Q: The target is GrlR, a type III secretion system negative regulator from an unclassified Nitrospira: MKIDGLWTIEFISTLHLVGSGVVVLNDKRLLGGDEGYYYSGHYDTENGQFSGTIDVTRYNLKSLSVLGDIGQYTLKLEGQVQDYQIEGTAWMESNPNRQLRIVGTKKAEL

The starting binder is a nanobody: QVQLVESGGGLVQPGRSLRLSCAASGYTGIRYYGAWYRQAPGKQRELVASIWGRGVTEYADSVKGRFTISRDNGKNTVYLQMNSLKPEDTAVYYCNVGLLQYWGQGTQVTVSS

Modelled complex:
């Protein structure tokens, strides 16, 4: 199974806010964004499991995160990858009670 | 293929306890999110309890202090411990995992004298 590719993601936060975005996974780098924020980070995979650390930065001053009104934060990620799907959880490093449940779907190969 | 099997329901007297189990196969995402919902006759399905990937739990106000959600990742199972049961807890209880996409078949809990 090859995790590298273009993925769409959907997520729901512990604040019960819904969001979606797009990411590219390539050689342990994660880059992506949504309407208000861009993402930059790294991931590892092992035996179908996925983990990573992502910096999330606002670029659209009119946008709010599903994790609250904050302009930059770090997420830790854990998840599983099977076929063309990822499921997992993320949490703010600075406030671990702020969490996301995430589903991703691969849409294209690199 | 994902299968969720709920068990542990039944008929009990008020004040007693039940423990519901939701065993998953073909799906290991209960470690990232699991939830129990219930639906009484003539009512909408409502969230009872949820447990998130880093251990944050949520409970409906009507069950706080009486019910406890937990999970065992090694057994791929989500639990609901229901103490001090009341007649208004009577419902079909459903296990839910994923972003609302996987549901069990439901297990009946009936609390009556």
């Amino acid at each position: 199974m090859k995790i590298d590719g273009l993925w769409t993601i959907e997520f729901i936060s512990t604040l019960h806010l819904v969001g979606s975005g797009v990411v590219v996974l390539n050689d342990k780098r994660l880059l992506g964004g949504d309407e208000g924020y861009y993402y930059s980070g790294h991931y590892d995979t092992e035996n179908g499991q996925f983990s990573g650390t992502i910096d999330v930065t606002r670029y659209n001053l009119k946008s709010l995160s599903v994790l609250g009104d904050i302009g930059q934060y770090t997420l830790k990620l854990e998840g599983q990858v099977q076929d063309y799907q990822i499921e997992g959880t993320a949490w703010m490093e600075s406030n671990p009670n702020r969490q996301l449940r995430i589903v991703g779907t691969k849409k294209a190969e690199l | 293929q994902v299968q969720l099997v709920e068990s542990g329901g039944g008929l009990v007297q008020p004040g007693r306890s039940l423990r519901l189990s939701c065993a998953a196969s073909g799906y290991t995402g209960i470690r990232y999110y699991g939830a129990w919902y219930r639906q009484a006759p003539g009512k909408q399905r409502e969230l009872v309890a949820s447990i998130w990937g880093r251990g944050v739990t949520e409970y409906a106000d009507s069950v706080k202090g009486r019910f406890t959600i937990s999970r065992d990742n090694g057994k791929n199972t989500v639990y609901l411990q229901m103490n001090s049961l009341k007649p208004e807890d009577t419902a079909v209880y459903y296990c839910n995992v994923g972003l609302l996409q996987y549901w069990g078949q439901g297990t009946q809990v009936t609390v009556s004298s």

Where does it sit?

A: Across target strands bearing Glu78, Glu87 and Arg101, and on neighboring loops. Numbering is sequential along each chain, not by an antibody scheme. All structures and binding changes here are computed, not measured.

Q: The first trial is p.Gln101Asn in CDR3, where the binder's glutamine grazes target Glu87. Does the binder attach better?

A: Yes, it is predicted to, and this becomes the running best. Asn101 has no lasting contact, but binder Leu99 leaves target Glu10 and Ile12 for Gly88 and Glu87, hydrogen-bonding to the latter through its backbone. The benefit may come from the loop resettling.

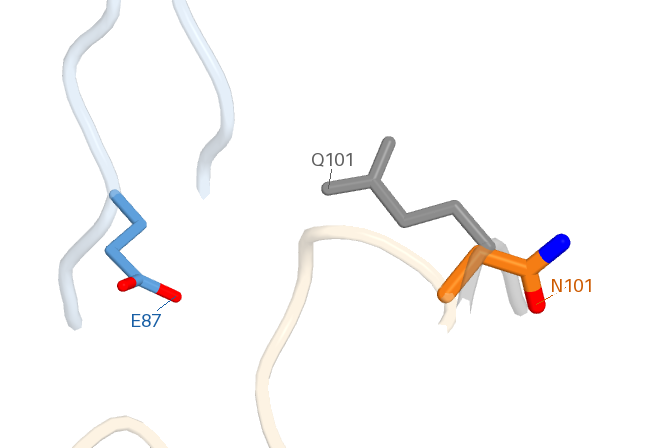
The p.Gln101Asn site, with the old side chain gray, the new one orange and target Glu87 blue. Throughout, dashed lines are the polar contacts of just the one model drawn; some don't hold up in repeat predictions, and the text doesn't count them.

Q: Binder Leu99 now touches target Glu87, Gly88 and Arg101, and binder Leu100 also meets Glu87. Does p.Leu99Lys + p.Leu100His weaken or strengthen binding?

A: Neither; predicted binding is steady, and the running best stays. Lys99 forms a salt bridge with target Glu10 and touches Val103, while His100 brushes target Gln85. The new contacts may simply offset those lost.

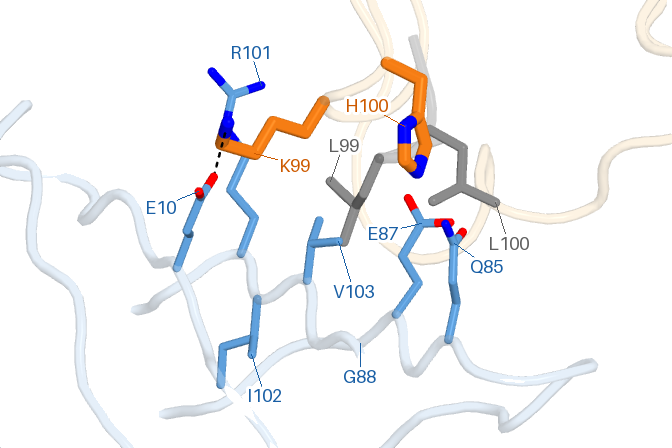
Mutations p.Leu99Lys + p.Leu100His near target Glu10, Gln85, Glu87 and Val103.

Q: In CDR1, Tyr27 lies against target Glu87 and hydrogen-bonds to it. Does p.Tyr27Phe undermine the running best?

A: Yes, severely, and the prediction finds no reliable placement. Phenylalanine keeps the ring but lacks the hydroxyl, suggesting that the hydrogen bond matters.

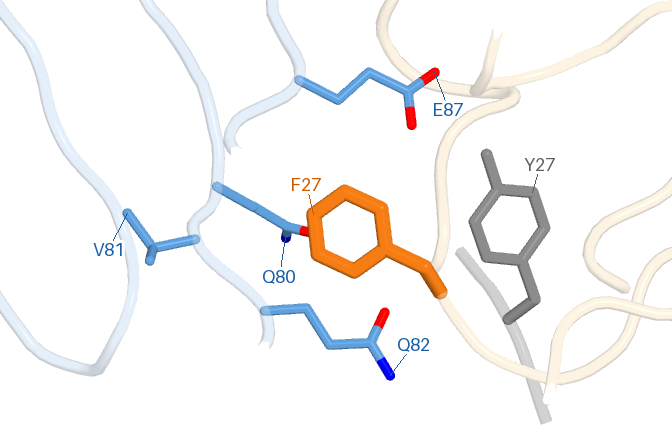
Mutation p.Tyr27Phe beside target Gln80 and Glu87.

Q: Binder Tyr33 rests on and hydrogen-bonds to target Arg101, while binder Leu100 touches target Glu87. Is attachment better after p.Tyr33Glu + p.Leu100Tyr?

A: No, predicted attachment is far poorer, with no dependable pose. Glutamate could pair with arginine but gives up the ring's broad surface. Either mutation could be responsible.

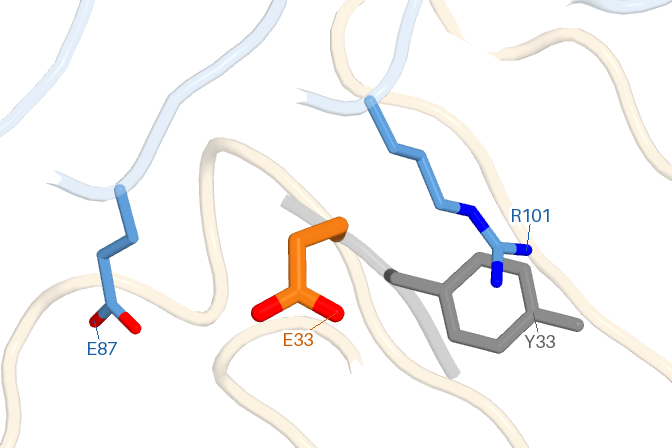
Mutation p.Tyr33Glu with target Glu87 and Arg101.

Q: In CDR2, Arg54 forms a salt bridge with target Glu78, lies along Thr89, Trp91 and Gln99, and makes a backbone hydrogen bond to that glutamine. Does p.Arg54Gly weaken or strengthen binding?

A: It greatly weakens predicted binding, leaving the placement uncertain. Glycine removes both charge and side-chain packing, and may loosen the loop.

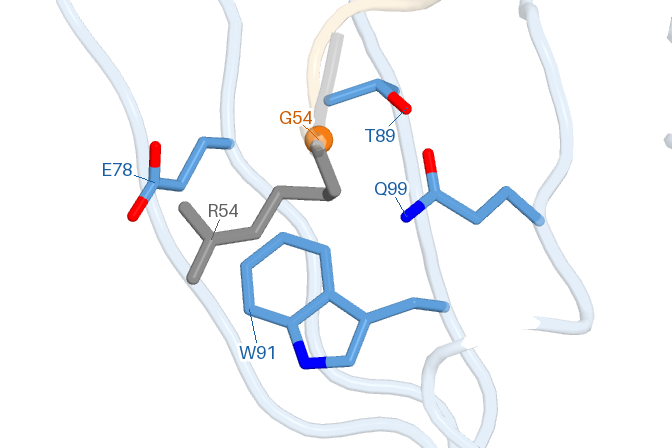
Mutation p.Arg54Gly among target Glu78, Thr89, Trp91 and Gln99.

Q: Tyr32 in CDR1 covers target Gly79, Gln80, Glu87 and Gly88, and binder Leu100 still meets Glu87. Does p.Tyr32Gly + p.Leu100Val undermine that fit?

A: Yes, predicted binding falls sharply, and no convincing pose emerges. Target glycines leave room for a ring to lie close, so removing it plausibly leaves a gap, though valine may contribute to the loss.

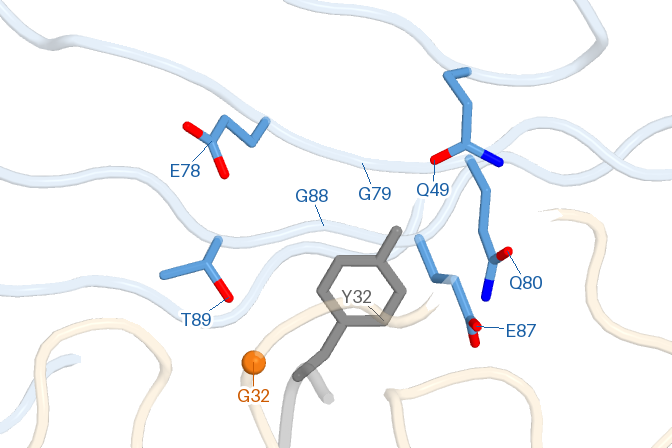
Mutation p.Tyr32Gly over target Gly79, Gln80, Glu87 and Gly88.

Q: From those same residues and contacts, does p.Tyr32His + p.Leu100Arg make the binder attach better?

A: Yes, in the prediction, and both mutations join the running best. His32 hydrogen-bonds to target Gln80 and Thr89 and to the backbone of Glu87 and Thr89. Arg100 hydrogen-bonds to target Gln85 and touches Val103. Binder Leu99 trades target Glu87 for Ile12 and Ile102, and binder Tyr33 loses its hydrogen bond to target Arg101. Better polar pairing may explain the gain, but neither mutation can take sole credit.

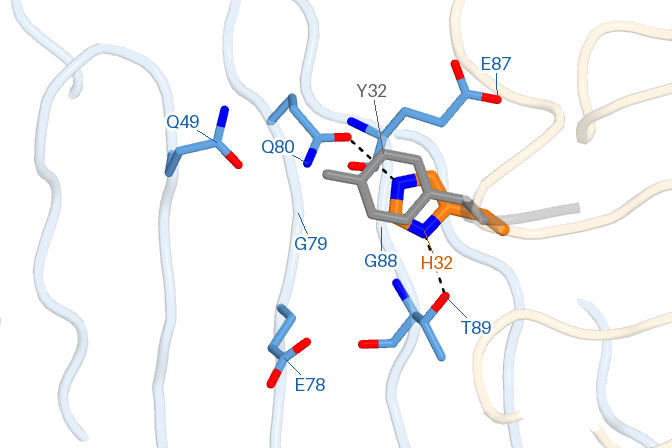
Mutation p.Tyr32His with target Gln80, Glu87, Gly88 and Thr89.

Q: Gly34 in CDR1 has no stable target contact, and Glu58 in CDR2 hydrogen-bonds to target His16. Does p.Gly34Ala + p.Glu58Tyr weaken or strengthen binding?

A: It strengthens modelled binding, and both are carried forward. Tyr58 leans on target His16, while Ala34 stays out of contact. Binder Tyr27 and the backbone of binder Val97 gain hydrogen bonds to target Arg101, and binder Trp52 reaches target Leu100. Aromatic packing, a backbone steadied by alanine, or both could help.

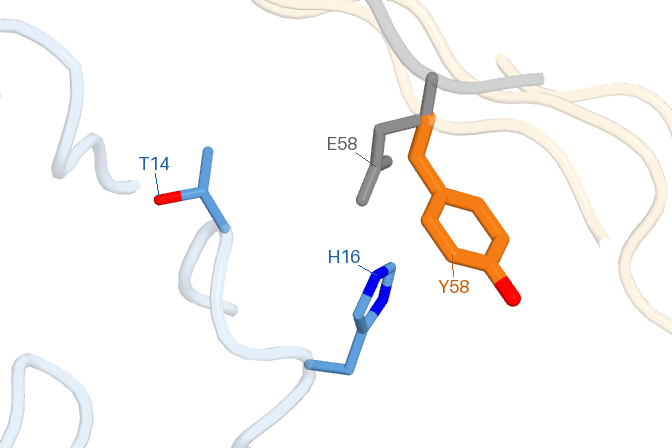
Mutation p.Glu58Tyr beside target Thr14 and His16.

Q: Binder Arg54 still pairs with target Glu78 and touches Thr89, Trp91 and Gln99. Does p.Arg54Val undermine the running best?

A: Yes, predicted binding is weaker. Valine keeps the contacts with target Trp91 and Gln99, including the backbone hydrogen bond, but loses Glu78 and Thr89. Nonpolar packing apparently replaces only part of what arginine supplies.

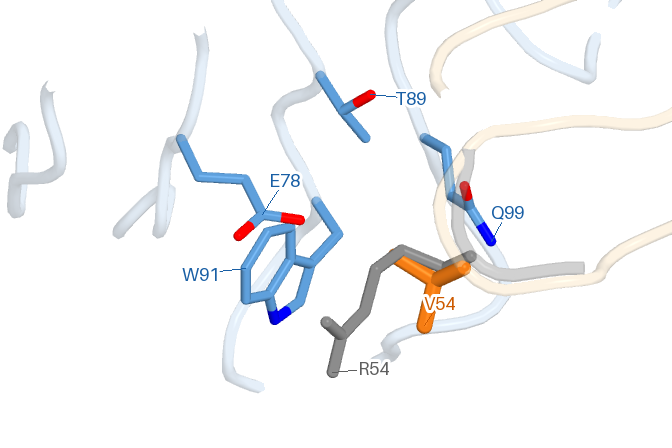
Mutation p.Arg54Val facing target Glu78, Trp91 and Gln99.

Q: In CDR2, Trp52 spans target Ile12, Ser13, Thr14, Leu100 and Arg101, while binder Gly53 skims target Thr89 and Gln99. Does p.Trp52Arg + p.Gly53Ala improve attachment?

A: No, computed attachment is much worse, with no trustworthy pose. Arginine replaces a broad ring with positive charge near target Arg101, and alanine may crowd the turn. Their effects cannot be separated.

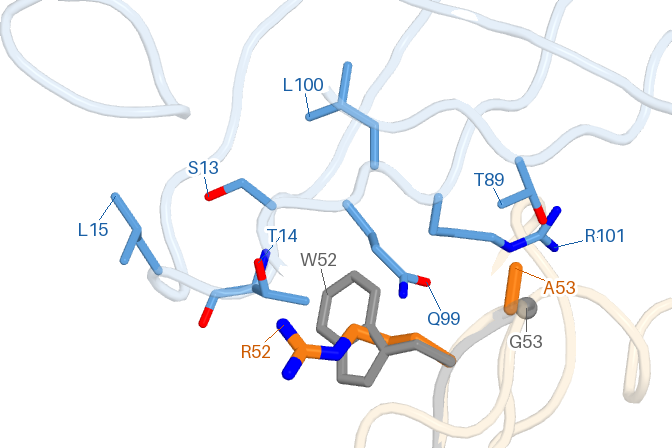
Mutations p.Trp52Arg + p.Gly53Ala laid onto the earlier design's pose, near target Thr14, Gln99 and Arg101.

Q: Binder Arg100 now forms a salt bridge with target Glu87, touches Gln85 and Val103, and hydrogen-bonds to the backbone of Ile86 and Gly104, though it lies near the target's positive Arg101. Does p.Arg100Asn weaken or strengthen binding?

A: It weakens predicted binding greatly. Asn100 only brushes target Glu87, Arg101 and Val103, and binder Leu99 loses target Arg101. Arginine's reach and polar bonds seem to outweigh any repulsion.

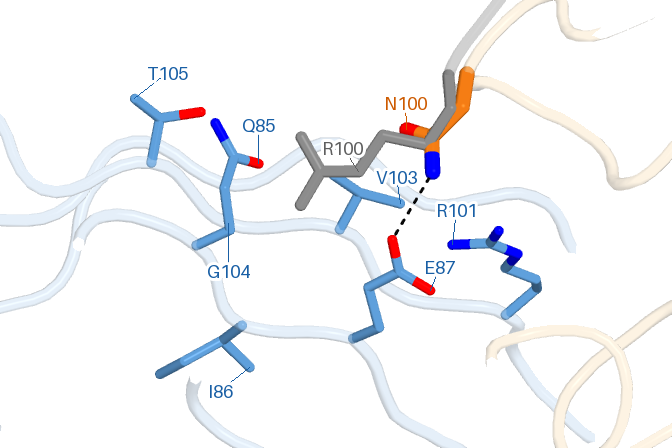
Mutation p.Arg100Asn among target Gln85, Glu87, Arg101 and Val103.

Q: Does p.Arg54Tyr, replacing the arginine that meets target Glu78 and Trp91, undermine the running best?

A: Yes, heavily, and the predicted placement is unreliable. A ring might suit target Trp91, but it lacks arginine's charge and may be too rigid to fit here.

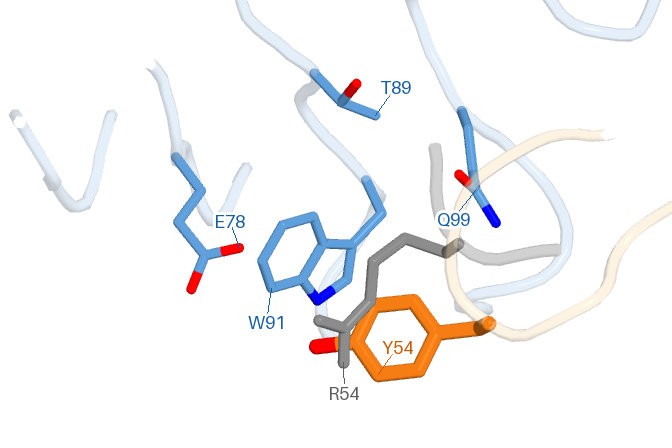
Mutation p.Arg54Tyr near target Glu78, Thr89 and Trp91.

Q: Binder Gly53 has only glancing contact with target Thr89 and Gln99. Does the binder attach better with p.Gly53Tyr?

A: No, it is predicted to attach far less well. Tyr53 lies against target Glu78, Thr89 and Trp91 and makes a backbone hydrogen bond to Gln99. However, binder Arg54 loses its salt bridge and its contact with target Thr89 and Trp91. The ring appears to displace a more useful neighbor.

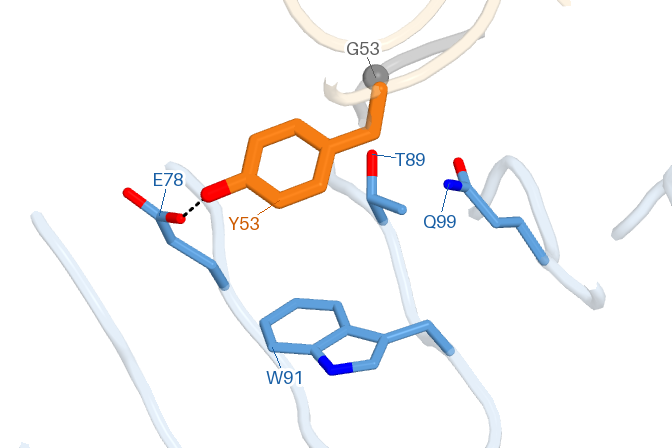
Mutation p.Gly53Tyr with target Glu78, Thr89, Trp91 and Gln99.

Q: At that same lightly touching glycine, does p.Gly53Leu weaken or strengthen binding?

A: Expected binding is far weaker. There is no settled pose to explain it, but the turn may need glycine's small size or backbone freedom.

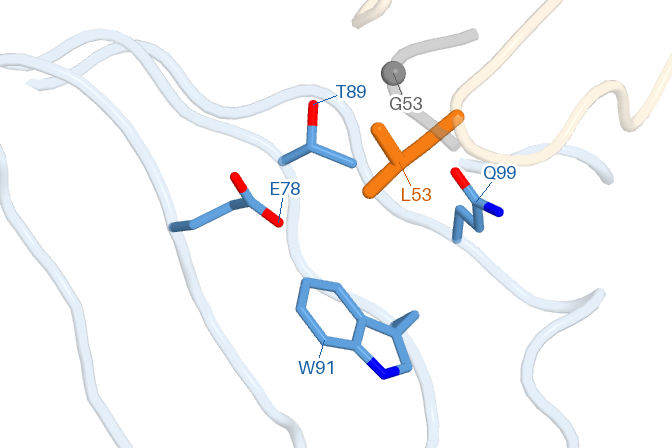
Mutation p.Gly53Leu beside target Thr89, Trp91 and Gln99.

Q: In CDR3, the Gly98 backbone hydrogen-bonds to target Arg101, and binder Leu99 touches target Glu10, Phe11, Ile12, Arg101 and Val103. Does p.Gly98Arg + p.Leu99Pro undermine this arrangement?

A: Yes, the predicted loss is large. Arg98 meets target Ile12, and Pro99 meets target Arg101, Ile102 and Val103. The backbone bonds from binder positions 97 and 98 to target Arg101 disappear, as does binder Arg100's bond to target Ile86. Either mutation could reshape the loop.

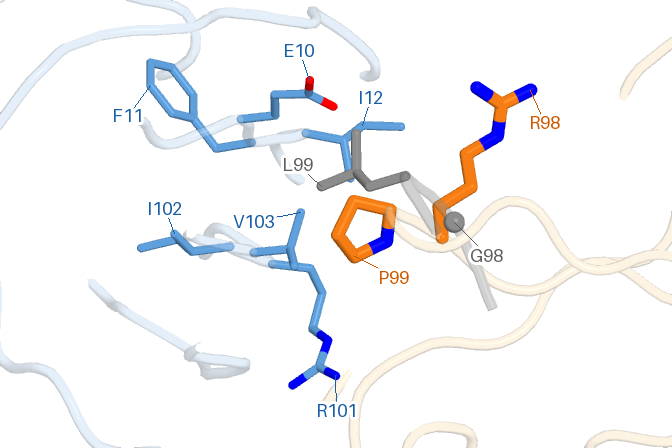
Mutations p.Gly98Arg + p.Leu99Pro near target Ile12, Arg101 and Val103.

Q: With binder Arg54 paired to target Glu78, and binder Leu99 on that patch around target Ile12, does p.Arg54Phe + p.Leu99Tyr improve attachment?

A: No, modelled attachment is far worse, without a credible pose. This fits the other replacements of Arg54, so the effect of Tyr99 remains unknown.

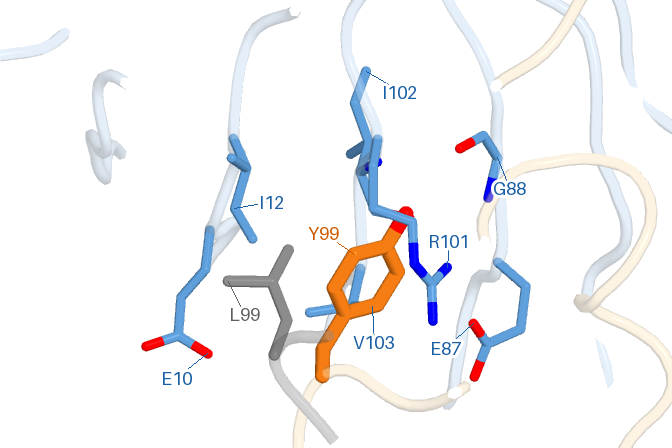
Mutation p.Leu99Tyr laid onto the earlier design's pose, near target Glu10, Ile12, Arg101 and Val103.

Q: Which design is best overall?

A: The one carrying p.Tyr32His + p.Gly34Ala + p.Glu58Tyr + p.Leu100Arg + p.Gln101Asn: QVQLVESGGGLVQPGRSLRLSCAASGYTGIRHYAAWYRQAPGKQRELVASIWGRGVTYYADSVKGRFTISRDNGKNTVYLQMNSLKPEDTAVYYCNVGLRNYWGQGTQVTVSS

It is predicted to bind far better than the start, with moderate confidence in its interface.

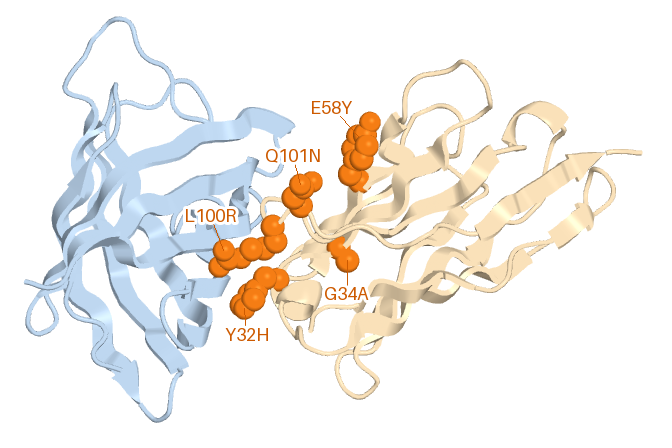
The final complex, with the target pale blue, the binder pale orange and side chains that differ from the start as orange spheres.

Q: What does this target want from a binder?

A: The predictions favor long, positive side chains at binder positions 54 and 100, reaching target Glu78 and Glu87, and a hydroxyl-bearing ring at binder position 27. They also favor glycine at 53 and a CDR3 backbone that hydrogen-bonds to target Arg101, with binder Asn101 apparently helping indirectly.

Evidence from paired mutations is less direct, but supports hydrogen-bonding His32, small Ala34 and aromatic Tyr33, Trp52 and Tyr58 in the binder. Its Leu99 covers target Ile12 and Val103, although lysine is tolerated there in one earlier pairing.

The predictions argue against removing the Tyr27 hydroxyl, swapping either arginine for a neutral residue, adding bulk at 53, or disturbing the backbone around binder positions 98 and 99.